Designing a nanobody against a Bacteroidota GRAM domain-containing protein

The target, a GRAM domain-containing protein from Bacteroidota, possibly one domain of it: MENYLVKKKGANFFGFERIDAQGKHHYNPYSLKSNGELYLTENGVTFIQWGFTKGIDIPFDAITRIDIRAWHNMKMKWPGNVLRLYFKEGDETKIFGVKVGGKLSVVGGWKDEAYVWKKQIEAKIAKLNG

The starting nanobody, numbered sequentially like the target: EVQLVESGGGLVQAGGSLRLFCAASGFTFSDYNIAWLRQAPGKRREWVALIMGDGFAFYADSVKDRFTISRDNAKNTVSLQMNSLKPEDTAIYFCARLKNLRYTLWGQGTQVTVSS

Co-folded model of the target and the binder:
């Protein structure tokens, strides 16, 4: 993928949770981890599993909420946290859960990059909605 | 009363500098992201800069390296330092509060006019 602003080569996707039109929350605790690359583009967030050329595209204008949790699909994803993007798809809301992973800095210490990605996505949405 | 009030606008020559202020009342400023936006006559409102509650900042490409957004949580203010001003920067400048990805409060704006 060539048209991106930020890239994380090793990200883990943990499937979708779903909130249906009646507001009922659906989980898939058997969802398998997918390893791949996470991209921030001008239009949204893209995840592409390693070895694939197509993936999951979540446009910024569909995103309604972002949070960071230790769990996704009723399963703890320690160590580190899951970046969770709530997005509209028809009359339902889906929740994309991805572990961005950590970064060792030159000054030392492991840092969870999920918080940096959340801020970057928030800034893009603020620009779009301004 | 919950409000945002901008100040510091005025007339300045091209190449000059100006500092805008956004003062909040009625809420804890540090819990919110704050944006500056601008609107020139006959044009759509344009996002300019954003500062997060923890001080992390983002800028539009058109103002990057010329404008600096900062916050002073003790004074409950956000400021926009504007350097190397161009006639294209002429606009009404607004500060705005964000919560949950949405703009929730707007100031009335302050006029900035950059003469050639």
């Amino acid at each position: 993928m060539e048209n991106y602003l930020v890239k994380k080569k090793g990200a883990n996707f943990f499937g979708f949770e779903r909130i249906d039109a009646q507001g009922k929350h659906h989980y898939n605790p058997y969802s398998l981890k997918s390893n791949g690359e996470l991209y921030l583009t001008e239009n949204g967030v893209t995840f592409i599993q390693w070895g694939f050329t197509k993936g999951i595209d979540i446009p910024f204008d569909a995103i309604t909420r972002i949070d960071i949790r230790a769990w996704h699909n009723m399963k703890m994803k320690w160590p580190g946290n899951v970046l969770r993007l709530y997005f509209k798809e028809g009359d339902e809301t889906k929740i994309f859960g991805v572990k961005v992973g950590g970064k060792l800095s030159v000054v030392g210490g492991w840092k969870d990059e999920a918080y940096v990605w959340k801020k970057q996505i928030e800034a893009k949405i603020a620009k779009l909605n301004g | 009363e919950v409000q945002l009030v901008e100040s510091g606008g005025g007339l300045v020559q091209a190449g000059g500098s100006l500092r805008l202020f956004c003062a909040a009342s009625g809420f804890t400023f540090s819990d919110y992201n704050i944006a500056w936006l601008r609107q020139a006559p006959g044009k759509r409102r344009e996002w300019v800069a954003l500062i997060m509650g923890d001080g992390f900042a983002f800028y539009a490409d058109s103002v990057k390296d010329r404008f600096t957004i900062s916050r002073d949580n003790a004074k409950n203010t956000v400021s926009l330092q504007m350097n190397s001003l161009k006639p294209e920067d002429t606009a009404i400048y607004f500060c705005a509060r964000l919560k949950n990805l949405r703009y929730t409060l707007w100031g009335q704006g302050t006029q900035v006019t950059v003469s050639s």

Every structure here, and every gain, loss or tie in binding, was computed rather than measured.

We began with F58R. The binder's F58, in CDR2, lay against K119, Q120 and A123 on a target helix. At first pass, the mutation seemed to hurt predicted binding. Arginine kept only the contact with A123, although the binder's M52 now reached the target's E122. Losing the broad ring and bringing a positive charge near K119 probably both counted against it, so we kept the starting design.

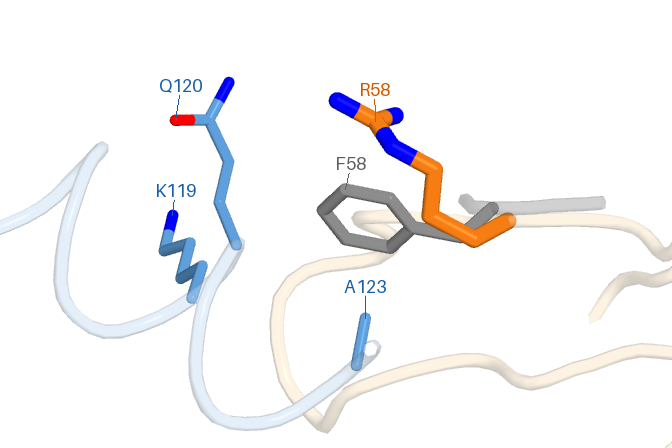
F58R beside target K119, Q120 and A123, with the old side chain gray, the new one orange and target residues blue. Dashes in these pictures mark polar contacts in a single prediction; the discussion ignores those that don't recur across predictions.

Next came G53R+D54N+L101G. In CDR2, G53 had no steady contact, while D54 formed a salt bridge with the target's K119. In CDR3, L101 nestled against the target's I63, T64, R65, I66, E122 and I125, and its backbone hydrogen-bonded to N129. With these mutations, the complex was expected to be far less stable. No reliable binding arrangement emerged. Removing a charge pair and a well-packed side chain could each have been costly, but their effects could not be separated.

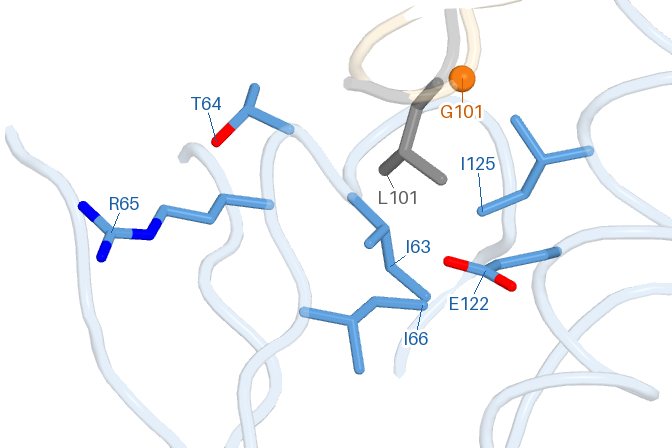
L101G overlaid on the earlier pose, with target I63 to I66, E122 and I125.

Y103H changed a CDR3 tyrosine that hydrogen-bonded to the backbone of the target's A126 and rested on A126, N129 and G130. When this variant was assessed, its predicted binding was far weaker than the working design's. It could not be placed confidently on the target. Histidine is aromatic too, but presumably too short to supply the same packing and hydrogen bond.

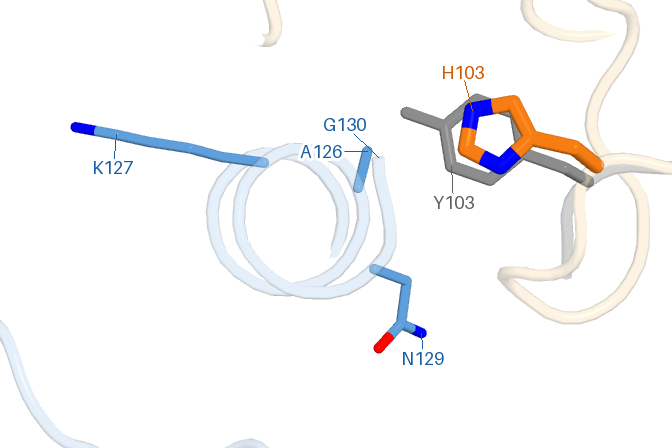
Y103H overlaid on the earlier pose, with target A126, K127, N129 and G130.

L50S+L98Y+Y103F altered the binder residues around the target's A126. L50 in CDR2 touched it and A123, while L98 and Y103 met it from CDR3. Carrying these mutations, the binder was predicted to bind much worse. Its position became uncertain. Phenylalanine lacks the tyrosine's hydrogen-bonding hydroxyl, though shrinking one leucine and enlarging the other may have mattered as well.

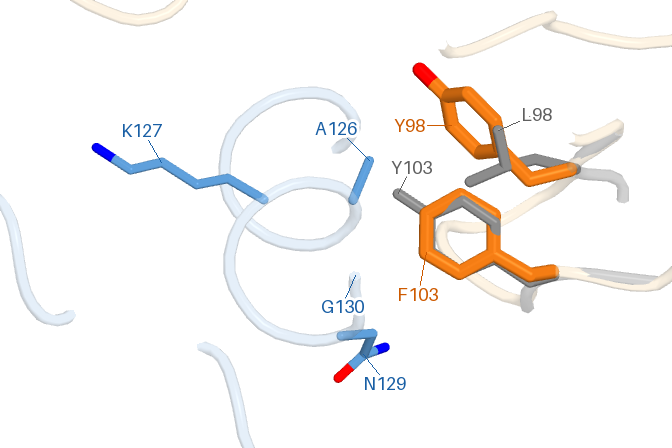
Y103F and L98Y overlaid on the earlier pose, with target A126, K127, N129 and G130.

F58L+L101I+Y103F made conservative swaps at the binder's F58 on the target helix, L101 between that helix and a strand, and Y103 by the target's A126. So here was the result: predicted binding fell sharply. There was no dependable pose. All the replacements were hydrophobic, which suggested that shape or the missing hydroxyl mattered beyond greasiness alone.

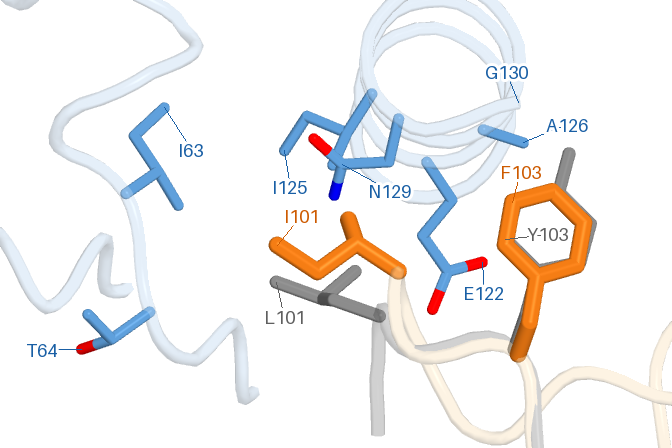
L101I and Y103F overlaid on the earlier pose, with target I63, T64, E122, I125, A126, N129 and G130.

D54A replaced the binder aspartate that paired with the target's K119. On a quick look, it seemed to hurt predicted binding badly. The binder no longer had a well-defined placement. Alanine cannot form a salt bridge, and because this mutation came alone, it pointed to that charge pair as an anchor.

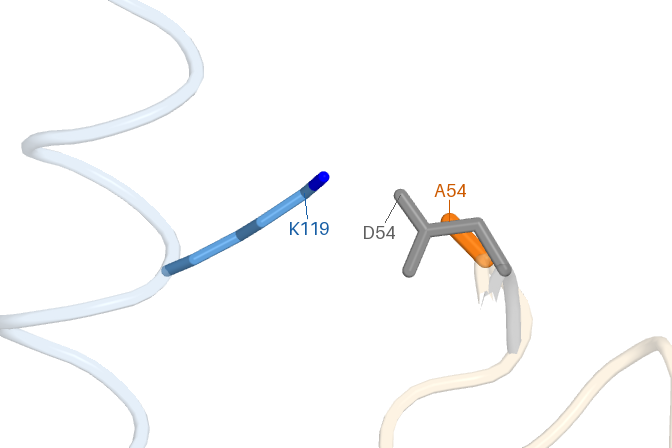
D54A overlaid on the earlier pose, with target K119.

Then came F56L+L98F+Y103L. F56, in CDR2, leaned on the target's K119, while the binder's L98 and Y103 both contacted A126. Once the binder acquired these mutations, the modelled complex was much less stable. No convincing arrangement was found. Losing the tyrosine's ring and hydroxyl was a plausible cause, though the other mutations could have contributed.

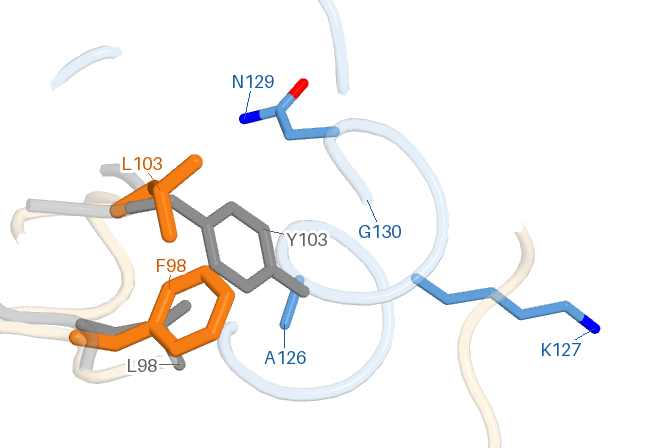
Y103L and L98F overlaid on the earlier pose, with target A126, K127, N129 and G130.

F56D put an acid in place of the binder ring that leaned on the target's K119. Here the computed binding was stronger than the working design's. The aspartate still touched K119 and added a salt bridge to it, alongside the one from the binder's D54. A ring can cover a lysine's hydrocarbon stem, but an acid can pair with its charged tip, which probably explained the gain. This variant became the working design.

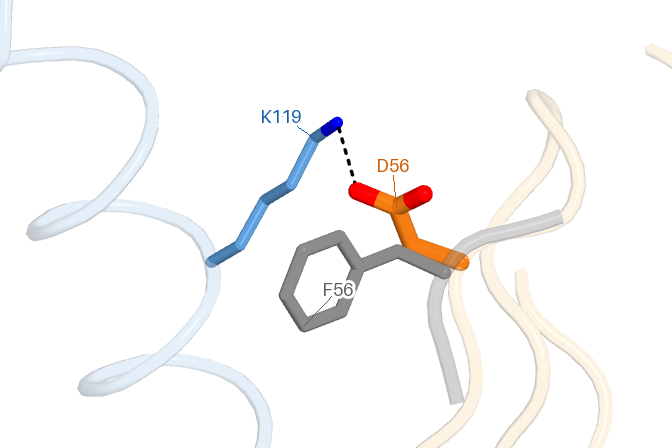
F56D beside target K119.

On that background we tried N33Q+L50Y+Y103S. N33, in CDR1, only grazed the target's E122, L50 sat on A123 and A126, and Y103 held the end of the target helix. With these mutations, the binder was predicted to bind far worse. It had no trustworthy pose. Serine keeps a hydroxyl but has little of tyrosine's reach, and a bulkier residue at binder position 50 may also have crowded the helix.

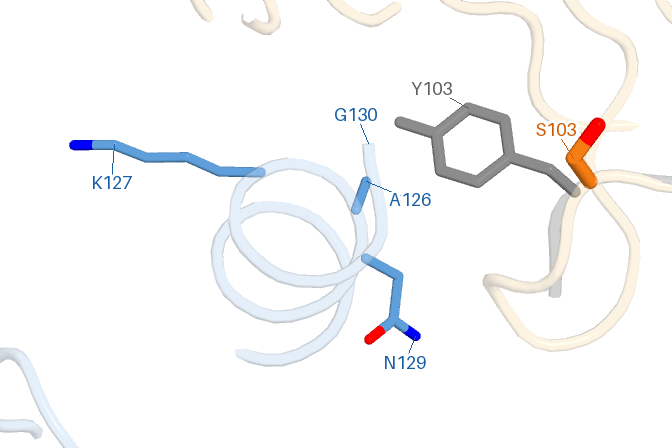
Y103S overlaid on the earlier pose, with target A126, K127, N129 and G130.

M52F+N100D+L101F involved both CDR2 and CDR3. The binder's M52 touched the target's K119, N100 brushed T64, and L101 lay between the strand around T64 and the helix residues E122 and I125. The upshot was better predicted binding. F52 covered both K119 and E122, F101 kept the leucine's packing partners, and the binder's R102 gained a hydrogen bond to the backbone of the target's T64.

There were apparent costs too. The backbone hydrogen bond to the target's N129 disappeared, the binder's L50 and L98 eased off A126, and D100 sat near the like-charged E122 of the target. The larger rings may have filled the interface well enough to compensate, but no mutation could claim the credit alone. All three joined F56D in the working design.

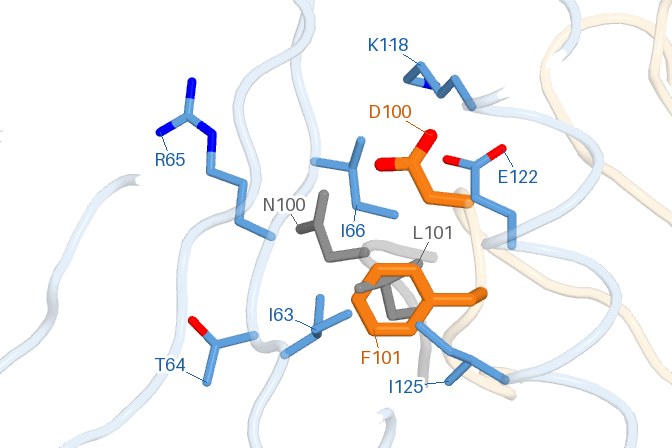
L101F and N100D among target I63 to I66, K118, E122 and I125.

We followed with F58L+R102Y+Y103I. The binder's F58 rested on the target helix, while R102 and Y103 hydrogen-bonded to the target backbone at T64 and A126, respectively. At first pass, the combination seemed to damage predicted binding severely. The binder could not be positioned with confidence. Disturbing both hydrogen-bonding residues while removing the ring at 58 may have taken away too much support.

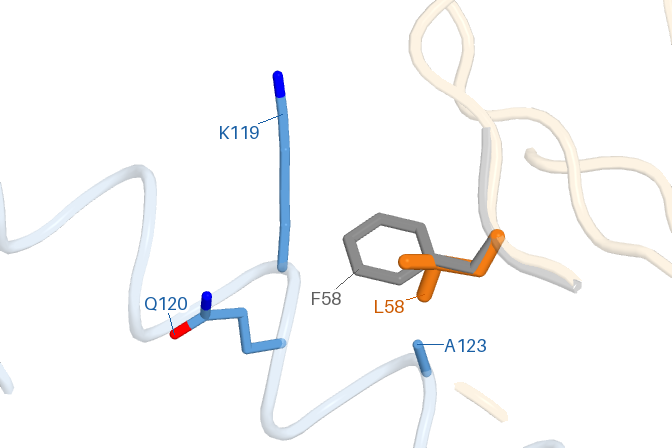
F58L overlaid on the earlier pose, with target K119, Q120 and A123.

F52Y+D54E+R102K swapped each residue for a close relative. The binder's F52 covered the target's K119 and E122, D54 paired with K119, and R102 bonded to the T64 backbone. With these swaps, the complex was expected to be less stable. Yet E54 kept the salt bridge, K102 kept the hydrogen bond, and Y52 hydrogen-bonded to E122 and the K119 backbone, though it no longer packed on E122. The contacts did not clearly explain the decline, and the working design stayed as it was.

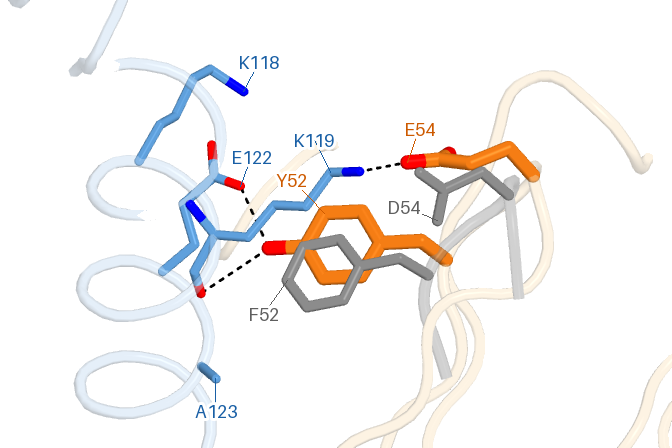
F52Y and D54E beside target K118, K119, E122 and A123.

Y103Q returned to the binder tyrosine that lay on the target's A126, N129 and G130. This variant's computed binding was far weaker than the working design's. Glutamine made only glancing contact with N129 and G130 and lost the hydrogen bond to A126. As with histidine, being able to donate a hydrogen bond was apparently not enough without tyrosine's length and broad face.

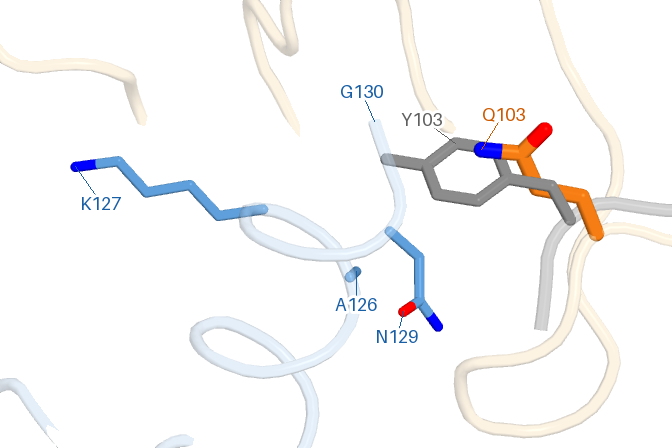
Y103Q beside target A126, K127, N129 and G130.

F52R replaced the binder ring spanning the target's K119 and E122. Carrying it, the binder was predicted to bind much worse. No reliable pose remained. Arginine might have paired with E122, but it gave up the ring and brought positive charge toward K119, which likely outweighed any such attraction.

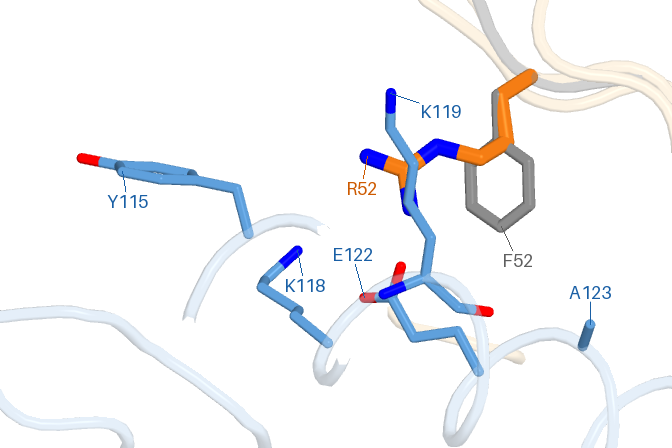
F52R overlaid on the earlier pose, with target Y115, K118, K119, E122 and A123.

F101S shrank the binder residue that filled the space among the target's I63 to I66, E122 and I125. What came of it was weaker predicted binding. Serine touched only I125. The binder's L98 regained its contact with the target's A126, and D100 moved away from E122, but neither seemed to make up for the lost packing. We kept the phenylalanine.

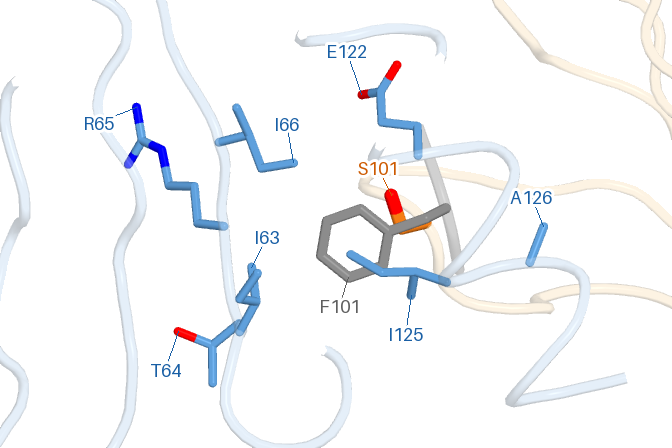
F101S among target I63 to I66, E122, I125 and A126.

L98M changed a CDR3 leucine that by now only skimmed the target's A126. A quick look suggested that it hurt predicted binding. Methionine did settle against A126, the binder's F101 made a backbone hydrogen bond to the target's N129, and D100 drew away from E122. However, the binder's R102 lost its hydrogen bond to T64. The loop may have shifted unfavorably, though these mixed changes did not settle the cause.

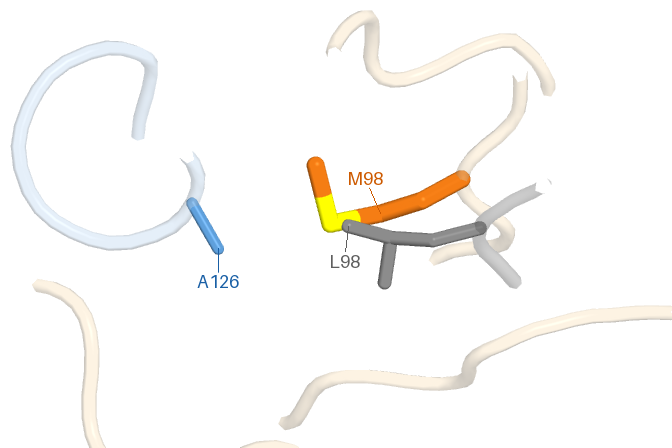
L98M beside target A126.

F58M+F101R+Y103H replaced the binder's rings at 58, against the target's K119, Q120 and A123, at 101, between strand and helix, and at 103, by the helix end. With these mutations, the modelled complex was far less stable. Its arrangement was uncertain. Y103H had already been very costly alone, and arginine probably suited the partly hydrophobic site beside the target's R65 poorly.

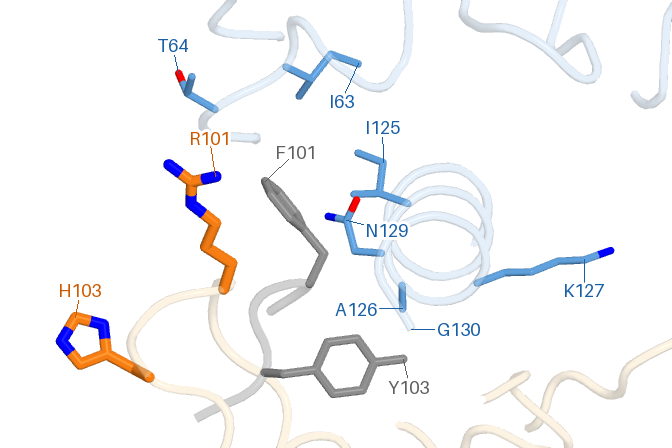
F101R and Y103H overlaid on the earlier pose, with target I63, T64, I125, A126, K127, N129 and G130.

The best design overall carried M52F+F56D+N100D+L101F. It was predicted to bind better than the start, with a confidently modelled interface.

Its sequence: EVQLVESGGGLVQAGGSLRLFCAASGFTFSDYNIAWLRQAPGKRREWVALIFGDGDAFYADSVKDRFTISRDNAKNTVSLQMNSLKPEDTAIYFCARLKDFRYTLWGQGTQVTVSS

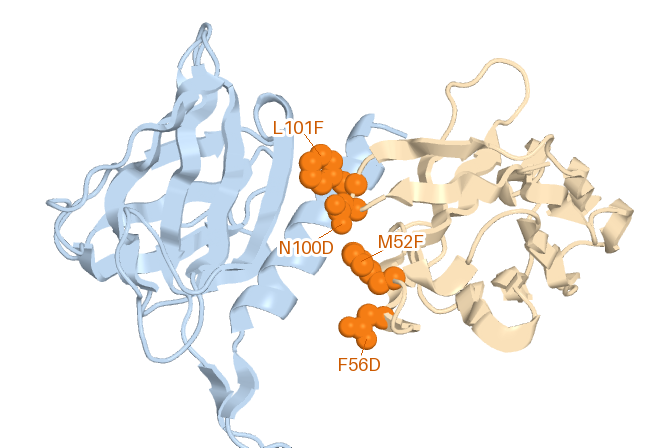
The whole final complex, with the target pale blue, the binder pale orange and the changed side chains as orange spheres.

So what did this target want? The predictions favored a binder that gripped its C-terminal helix and the neighboring strand. Around the target's K119, they favored aspartates at binder positions 54 and 56, with phenylalanines at 52 and 58 lying along the helix. Between helix and strand, they favored a large hydrophobic residue at binder position 101, with R102 bonding to the target's T64 backbone. At the helix end they favored the binder's Y103, and every variant that replaced it was predicted to bind far worse. The binder's L50 and framework residues L37 and W47 added packing, though the framework pair went untested, and D100 was never shown to help by itself.

The predictions argued against arginine at binder positions 52 or 58, removing the acid at 54, shrinking 101 to serine and putting methionine at 98. They also cautioned that a conservative swap or an extra hydrogen bond need not improve the fit.